Student: What surface does this nanobody cover on its target, a bacterial DUF3375 family protein?

Tutor: A mostly helical face with acidic and hydrophobic side chains, plus an adjoining loop. All structures and binding outcomes here are computed predictions, not measurements.

Student: These are the sequences, numbered sequentially along each chain rather than by an antibody scheme.

Target: MALDYTTLDILRQNHPAWRLLRAQHAPLVASFLHRVFIVPNVRILSQADLVEALEDELFALRQQQGADLFPGTAQNYLNDWADNEKGWLRKFYPEGTDEPHFDLTAATEKALSWLEGLTE

Starting nanobody: QVQLQESGGGLVQPGGSLRLSCSASGSLSDFIRVGWYRQALGKQRELVANIGSGGNTRYIDSVKGRFTISRDNAKNMVYLQMNSLKPEDTAVYFCNARRFGTRPGSLFAHYWGQGTQVTVSS

The predicted pose of the binder on its target:
Amino acid sequence: MALDYTTLDILRQNHPAWRLLRAQHAPLVASFLHRVFIVPNVRILSQADLVEALEDELFALRQQQGADLFPGTAQNYLNDWADNEKGWLRKFYPEGTDEPHFDLTAATEKALSWLEGLTE
Amino acid sequence: QVQLQESGGGLVQPGGSLRLSCSASGSLSDFIRVGWYRQALGKQRELVANIGSGGNTRYIDSVKGRFTISRDNAKNMVYLQMNSLKPEDTAVYFCNARRFGTRPGSLFAHYWGQGTQVTVSS
Repeated sequence: MALDYTTLDILRQNHPAWRLLRAQHAPLVASFLHRVFIVPNVRILSQADLVEALEDELFALRQQQGADLFPGTAQNYLNDWADNEKGWLRKFYPEGTDEPHFDLTAATEKALSWLEGLTE
Repeated sequence: QVQLQESGGGLVQPGGSLRLSCSASGSLSDFIRVGWYRQALGKQRELVANIGSGGNTRYIDSVKGRFTISRDNAKNMVYLQMNSLKPEDTAVYFCNARRFGTRPGSLFAHYWGQGTQVTVSS
């Protein structure tokens, strides 16, 4: 597929990877999801594990960058990132449990891979 | 590596109280969430409570309102205040610390103490 103006304008408006990269909190979203899914090569995480991990990440960032940074809760952010409008996480319920689990969407995997390429 | 040592277990009557302590050594520079698990005879080890670096706590439903977890980062100590103890609280209690793991297939690396026995009996 060609990277012409019309195609790129549509992607800029509609593709979750592009929207992730331009999001206000892109550094939080990308760094956290990379650390918990990509670095340990983990495909699926429970909501409890993600909430606890994100709580710890948010605490560290607020100490480093300011107490009012990221006013939402870890649960609010995870639900937002999995919302259909965002499409950065997929929320599902594995067989045999009623606890929500999450994995990365393909769009997010692409965005994170691209960001890794920039750091080389 | 962190090393964990529990203390404060013992025998207590129903309705009584105990305070468990856990001393940690080594580096806690990571996002280590710390907590307590317990294992009753013939059962699997289960979470009791944990606390994050920012002080956010979690408790299983059966201990909410009776147990309080706290953390003193300056002293590398974790505490579990257990009030209104019931016979079903009888178990070996393990201190646990966790950080992000570095091995494929695992989000967390867990560190465990040796355990301390809590027995609630009349």

What happens with I32H in CDR1 and F100Y and P104R in CDR3?

Tutor: The binder's Ile32 has no lasting target contact, Phe100 rests on the target's Arg35, Val36 and Ala53, and Pro104 grazes Pro40 and Asn41. The modelled interface improves greatly, and all three changes carry forward. His32 now reaches the target's Asp56, Tyr100 keeps Arg35 and Val36, and Arg104 still only brushes the loop. The added histidine contact may help, but no change is tested alone.

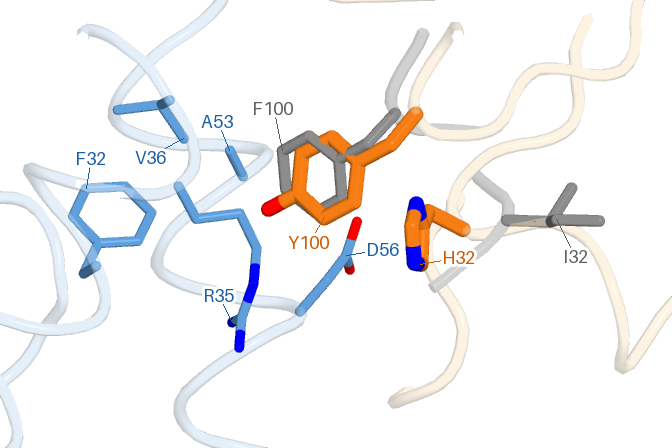
F100Y and I32H near the target's Phe32, Arg35, Val36, Ala53 and Asp56, with old side chains gray, new ones orange and target residues blue. The close-ups each come from a single predicted structure, whose polar contacts are dashed; the discussion ignores those that don't recur across predictions.

Student: What about G52R in CDR2 with H110D in CDR3?

Tutor: The binder's Gly52 only skims the target's Asp56, and His110 makes no stable contact. The variant outperforms in silico and becomes the best design so far. Arg52 forms salt bridges with the target's Glu55 and Asp56, lies against its Glu52 and hydrogen-bonds to that residue's backbone. The binder's Arg33 trades its bridges to Glu55 and Asp56 for one to Glu52, which His32 now engages too. Extra positive charge plausibly suits this acidic cluster, though Asp110, still without steady contact, could contribute indirectly.

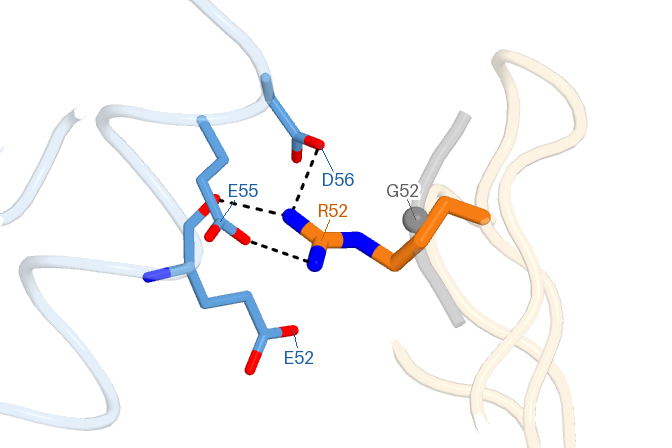
G52R beside the target's Glu52, Glu55 and Asp56.

Student: And another arginine, F108R in CDR3?

Tutor: Phe108 lies against the target's Asp49 and Glu52. This is a far poorer predicted binder, so phenylalanine stays. With no reliable placement on the target, there are no new contacts to read. The flat ring may provide a fit that a flexible, charged chain cannot, even beside acids.

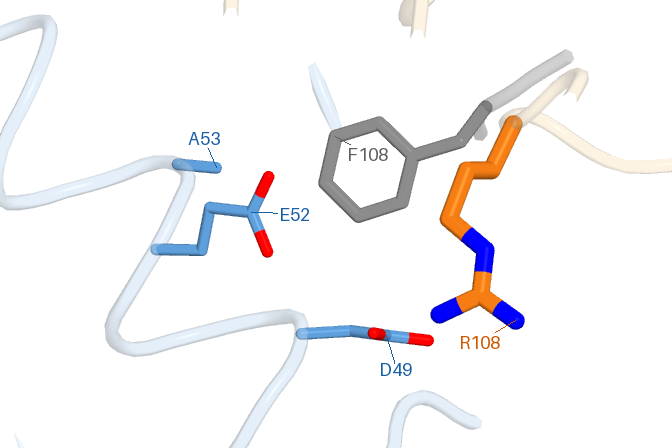
F108R laid onto the earlier design's pose, near the target's Asp49, Glu52 and Ala53.

Student: What does G54F do in CDR2?

Tutor: Gly54 has only glancing contact with the target's Phe59. The modelled interface improves, and this becomes the best design so far. Phe54 sits against both Asp56 and Phe59, probably covering surface that glycine leaves exposed. As a lone change, it earns the credit.

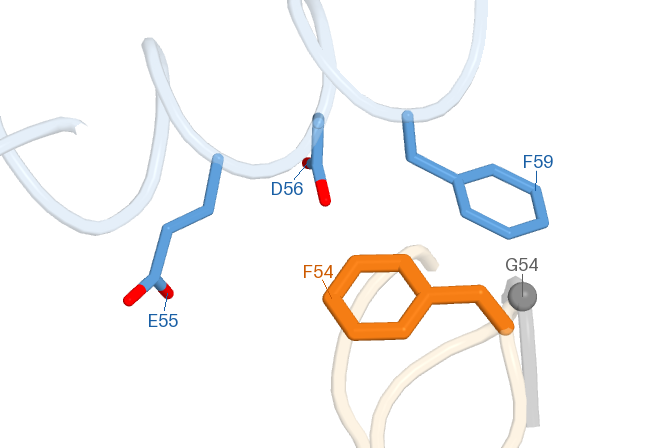
G54F beside the target's Glu55, Asp56 and Phe59.

Student: Suppose F54L comes with R104A and S106H in CDR3?

Tutor: Phe54 touches the target's Asp56 and Phe59, Arg104 now leans on Asn41, and Ser106 brushes Pro40 and Val42. The variant underperforms in silico and is set aside. Leu54 keeps Phe59, but both it and the binder's His32 lose Asp56. Ala104 merely grazes Pro40, and His106 is as peripheral as serine. Thinner packing may be responsible, though the changes cannot be separated.

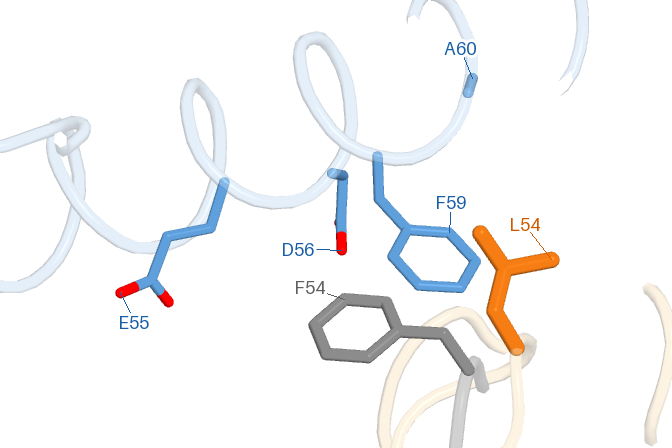
F54L near the target's Glu55, Asp56, Phe59 and Ala60.

Student: How about R98N, Y100W and L107Y, all in CDR3?

Tutor: Arg98 makes salt bridges to the target's Asp49 and Glu52. Tyr100 now touches Ala53 and hydrogen-bonds to Asp56, while Leu107 nestles against Val36 and Leu45. The modelled interface deteriorates sharply, so none is kept. The binding arrangement becomes uncertain. Removing a charge while enlarging two interface side chains offers several possible causes.

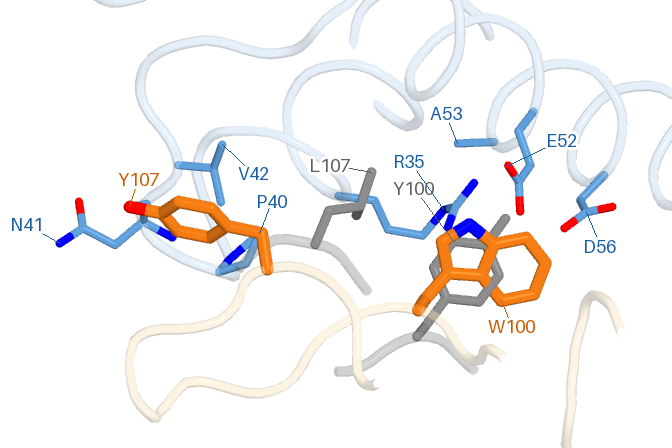
L107Y and Y100W laid onto the earlier design's pose, near the target's Arg35, Pro40, Asn41, Val42, Glu52, Ala53 and Asp56.

Student: What about S106T alone?

Tutor: Ser106 sits at the fringe, just reaching the target's Pro40 and Val42. Predicted binding is essentially unchanged, and serine stays. Threonine brushes the same residues, so its extra methyl group apparently finds little to do.

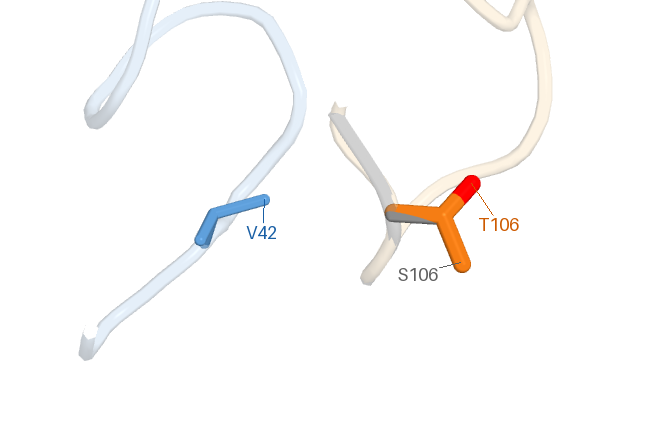
S106T beside the target's Val42.

Student: And L107F by itself?

Tutor: Leu107 occupies the hydrophobic patch formed by the target's Val36 and Leu45. The variant underperforms by a wide margin in silico, and leucine is retained. Phe107 keeps both partners and adds Ala53, while the binder's Phe54 loses Asp56. Those contacts hardly explain so large a drop. Perhaps the bigger ring shifts how the whole nanobody sits.

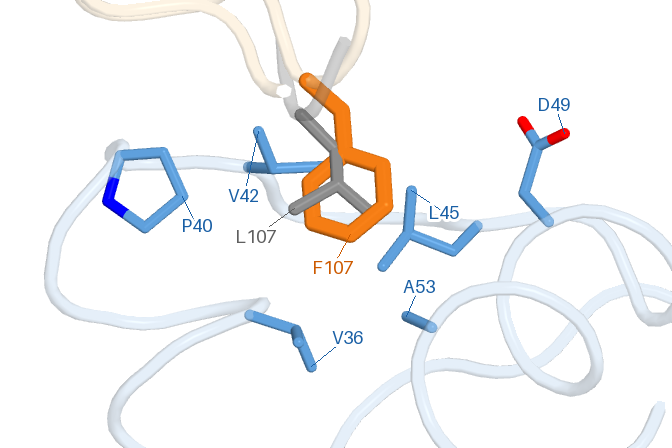
L107F among the target's Val36, Pro40, Val42, Leu45, Asp49 and Ala53.

Student: How do H32Y, R98K and F108L fare together?

Tutor: His32 hydrogen-bonds to the target's Glu52 and touches both it and Asp56. Arg98 pairs with Asp49 and Glu52, which Phe108 also covers. The result is a much poorer predicted binder and is discarded. No dependable binding geometry emerges. Lysine preserves charge but not arginine's broad hydrogen-bonding group, and the other changes alter shape around the same acids, so any could be responsible.

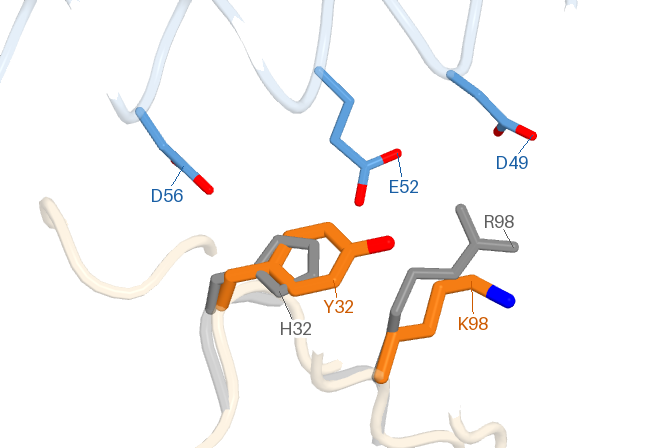
H32Y and R98K laid onto the earlier design's pose, near the target's Asp49, Glu52 and Asp56.

Student: What of H32R and R33Y in CDR1, with G105L in CDR3?

Tutor: His32 engages the target's Glu52 and Asp56, and Arg33 rests on Glu52 and forms a salt bridge with it. Gly105 makes a backbone-to-backbone hydrogen bond with Pro40. The modelled interface deteriorates severely, and the changes are dropped. The nanobody's position is too uncertain to assign contacts. Moving the arginine may spoil its pairing, or leucine may disturb a backbone shape that glycine allows.

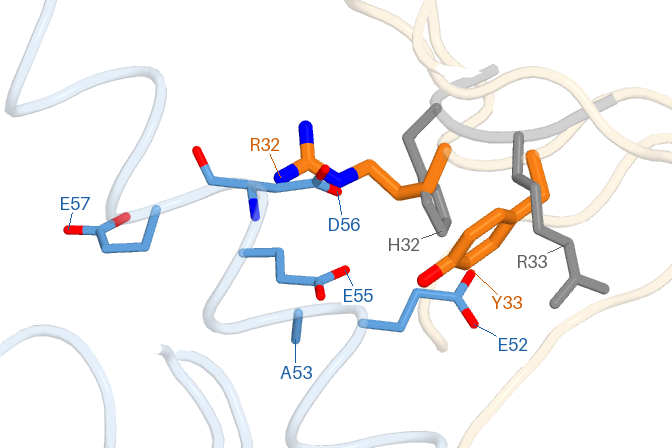
H32R and R33Y laid onto the earlier design's pose, near the target's Glu52, Ala53, Glu55, Asp56 and Glu57.

Student: And R52E with G105I and S106D?

Tutor: The binder's Arg52 contacts the target's Glu52 and bridges Glu55 and Asp56. Gly105 bonds to Pro40, and Ser106 skims Pro40 and Val42. This variant underperforms heavily in silico and is not kept. It has no trustworthy docked arrangement. A glutamate facing acids should be repelled, though the branched isoleucine or the added aspartate could also hurt.

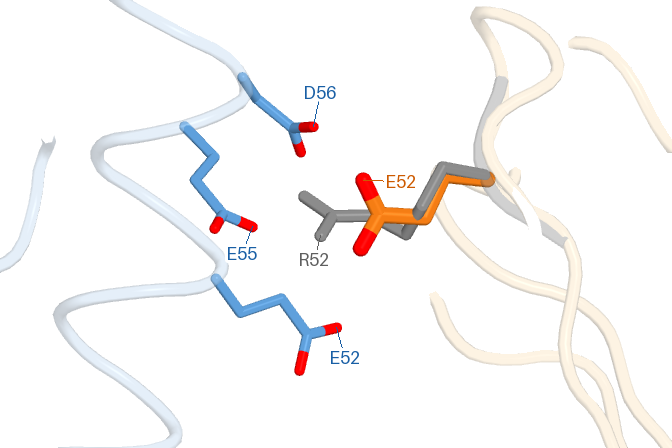
R52E laid onto the earlier design's pose, near the target's Glu52, Glu55 and Asp56.

Student: What does Y100N do alone?

Tutor: Tyr100 lies on the target's Ala53 and hydrogen-bonds to Asp56. Asparagine makes a far poorer predicted binder, so tyrosine stays. The complex cannot be modelled with confidence. Asparagine can form hydrogen bonds, but probably lacks the reach and bulk to replace the ring.

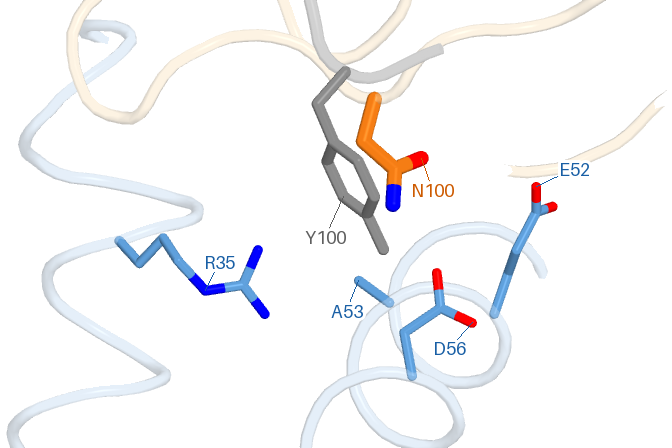
Y100N laid onto the earlier design's pose, near the target's Arg35, Glu52, Ala53 and Asp56.

Student: How about R52H paired with F108Y?

Tutor: Arg52 engages the target's Glu52, Glu55 and Asp56, while Phe108 covers Asp49 and Glu52. The modelled interface deteriorates greatly, and neither change carries forward. His52 only hydrogen-bonds to Asp56. Tyr108 keeps its packing and adds hydrogen bonds to the backbone of Asp49 and Ala53. The binder's Arg33 regains bridges to Glu55 and Asp56, but His32 loses its packing and Phe54 loses Asp56. The new bonds may not repay the loss of arginine, although the tyrosine could itself be unfavorable.

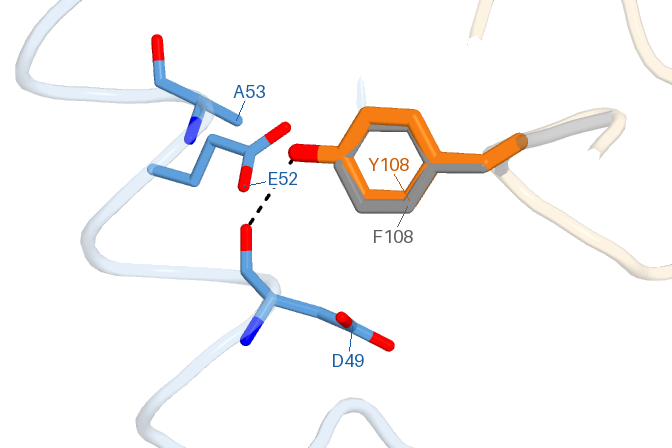
F108Y beside the target's Asp49, Glu52 and Ala53.

Student: And Y100P?

Tutor: Again, Tyr100 starts against the target's Ala53, bonded to Asp56. The variant strongly underperforms in silico and is set aside. Pro100 has no persistent target contact, although the binder's Leu107 picks up Asp49. As with asparagine, the lost ring and reach are likely causes, and proline may also bend CDR3.

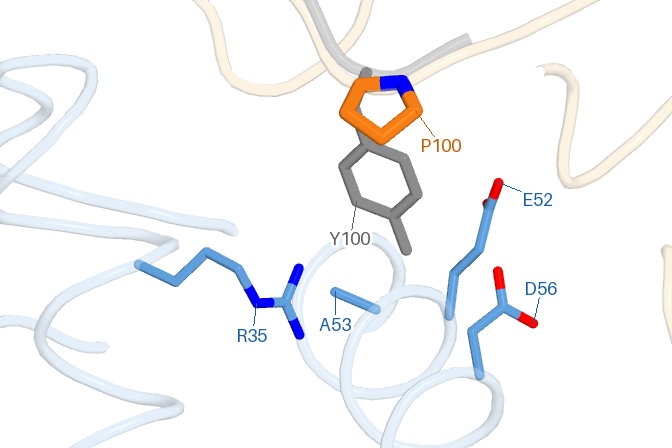
Y100P near the target's Arg35, Glu52, Ala53 and Asp56.

Student: What happens with F108K?

Tutor: Phe108 rests on the target's Asp49 and Glu52. Lysine gives a much poorer predicted binder and is not adopted. No convincing bound position is found. This echoes arginine here, suggesting that positive charge cannot substitute for the ring's packing.

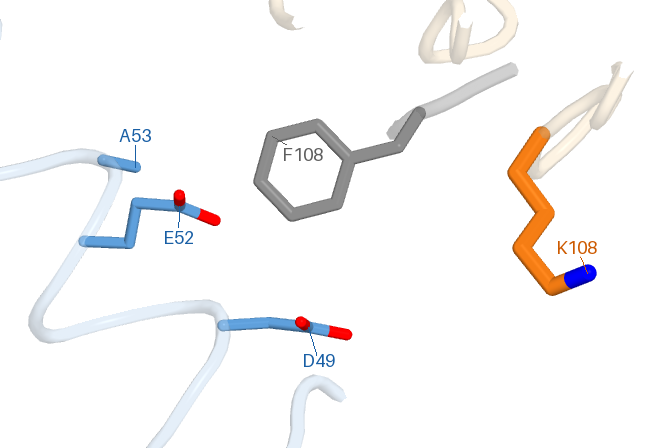
F108K laid onto the earlier design's pose, near the target's Asp49, Glu52 and Ala53.

Student: Which design is best overall?

Tutor: The one carrying I32H, G52R, G54F, F100Y, P104R and H110D. It is a far better predicted binder than the start, with a confidently modelled interface.

Its sequence: QVQLQESGGGLVQPGGSLRLSCSASGSLSDFHRVGWYRQALGKQRELVANIRSFGNTRYIDSVKGRFTISRDNAKNMVYLQMNSLKPEDTAVYFCNARRYGTRRGSLFADYWGQGTQVTVSS

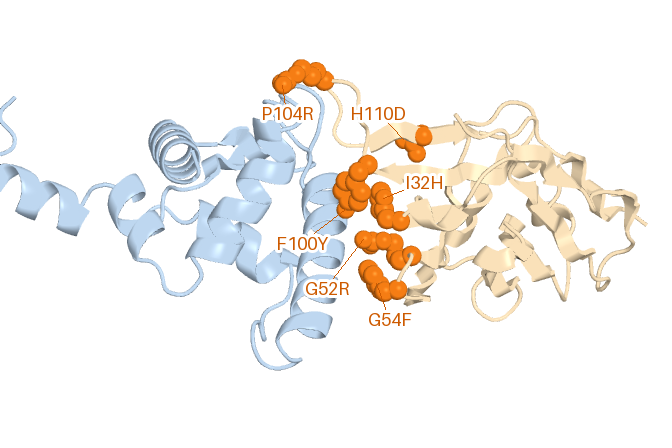
The whole final complex, with the target pale blue, the binder pale orange and side chains that differ from the start as orange spheres.

Student: So what does this target want from a binder?

Tutor: The predictions favor arginines at binder positions 33, 52 and 98, facing the target's acidic Asp49, Glu52, Glu55 and Asp56, with the binder's His32 alongside. They favor rings too: Phe54 against the target's Phe59, Tyr100 reaching Ala53 and Asp56, and Phe108 over Asp49 and Glu52. Leu107 suits the target's Val36 and Leu45, and Gly105 holds the backbone of its Pro40. Binder position 106 accepts serine or threonine.

The predictions argue against positive charge at binder position 108, asparagine or proline at 100, and phenylalanine at 107. Replacing those arginines, His32 or Gly105 also looks risky, though that evidence comes only from combined changes.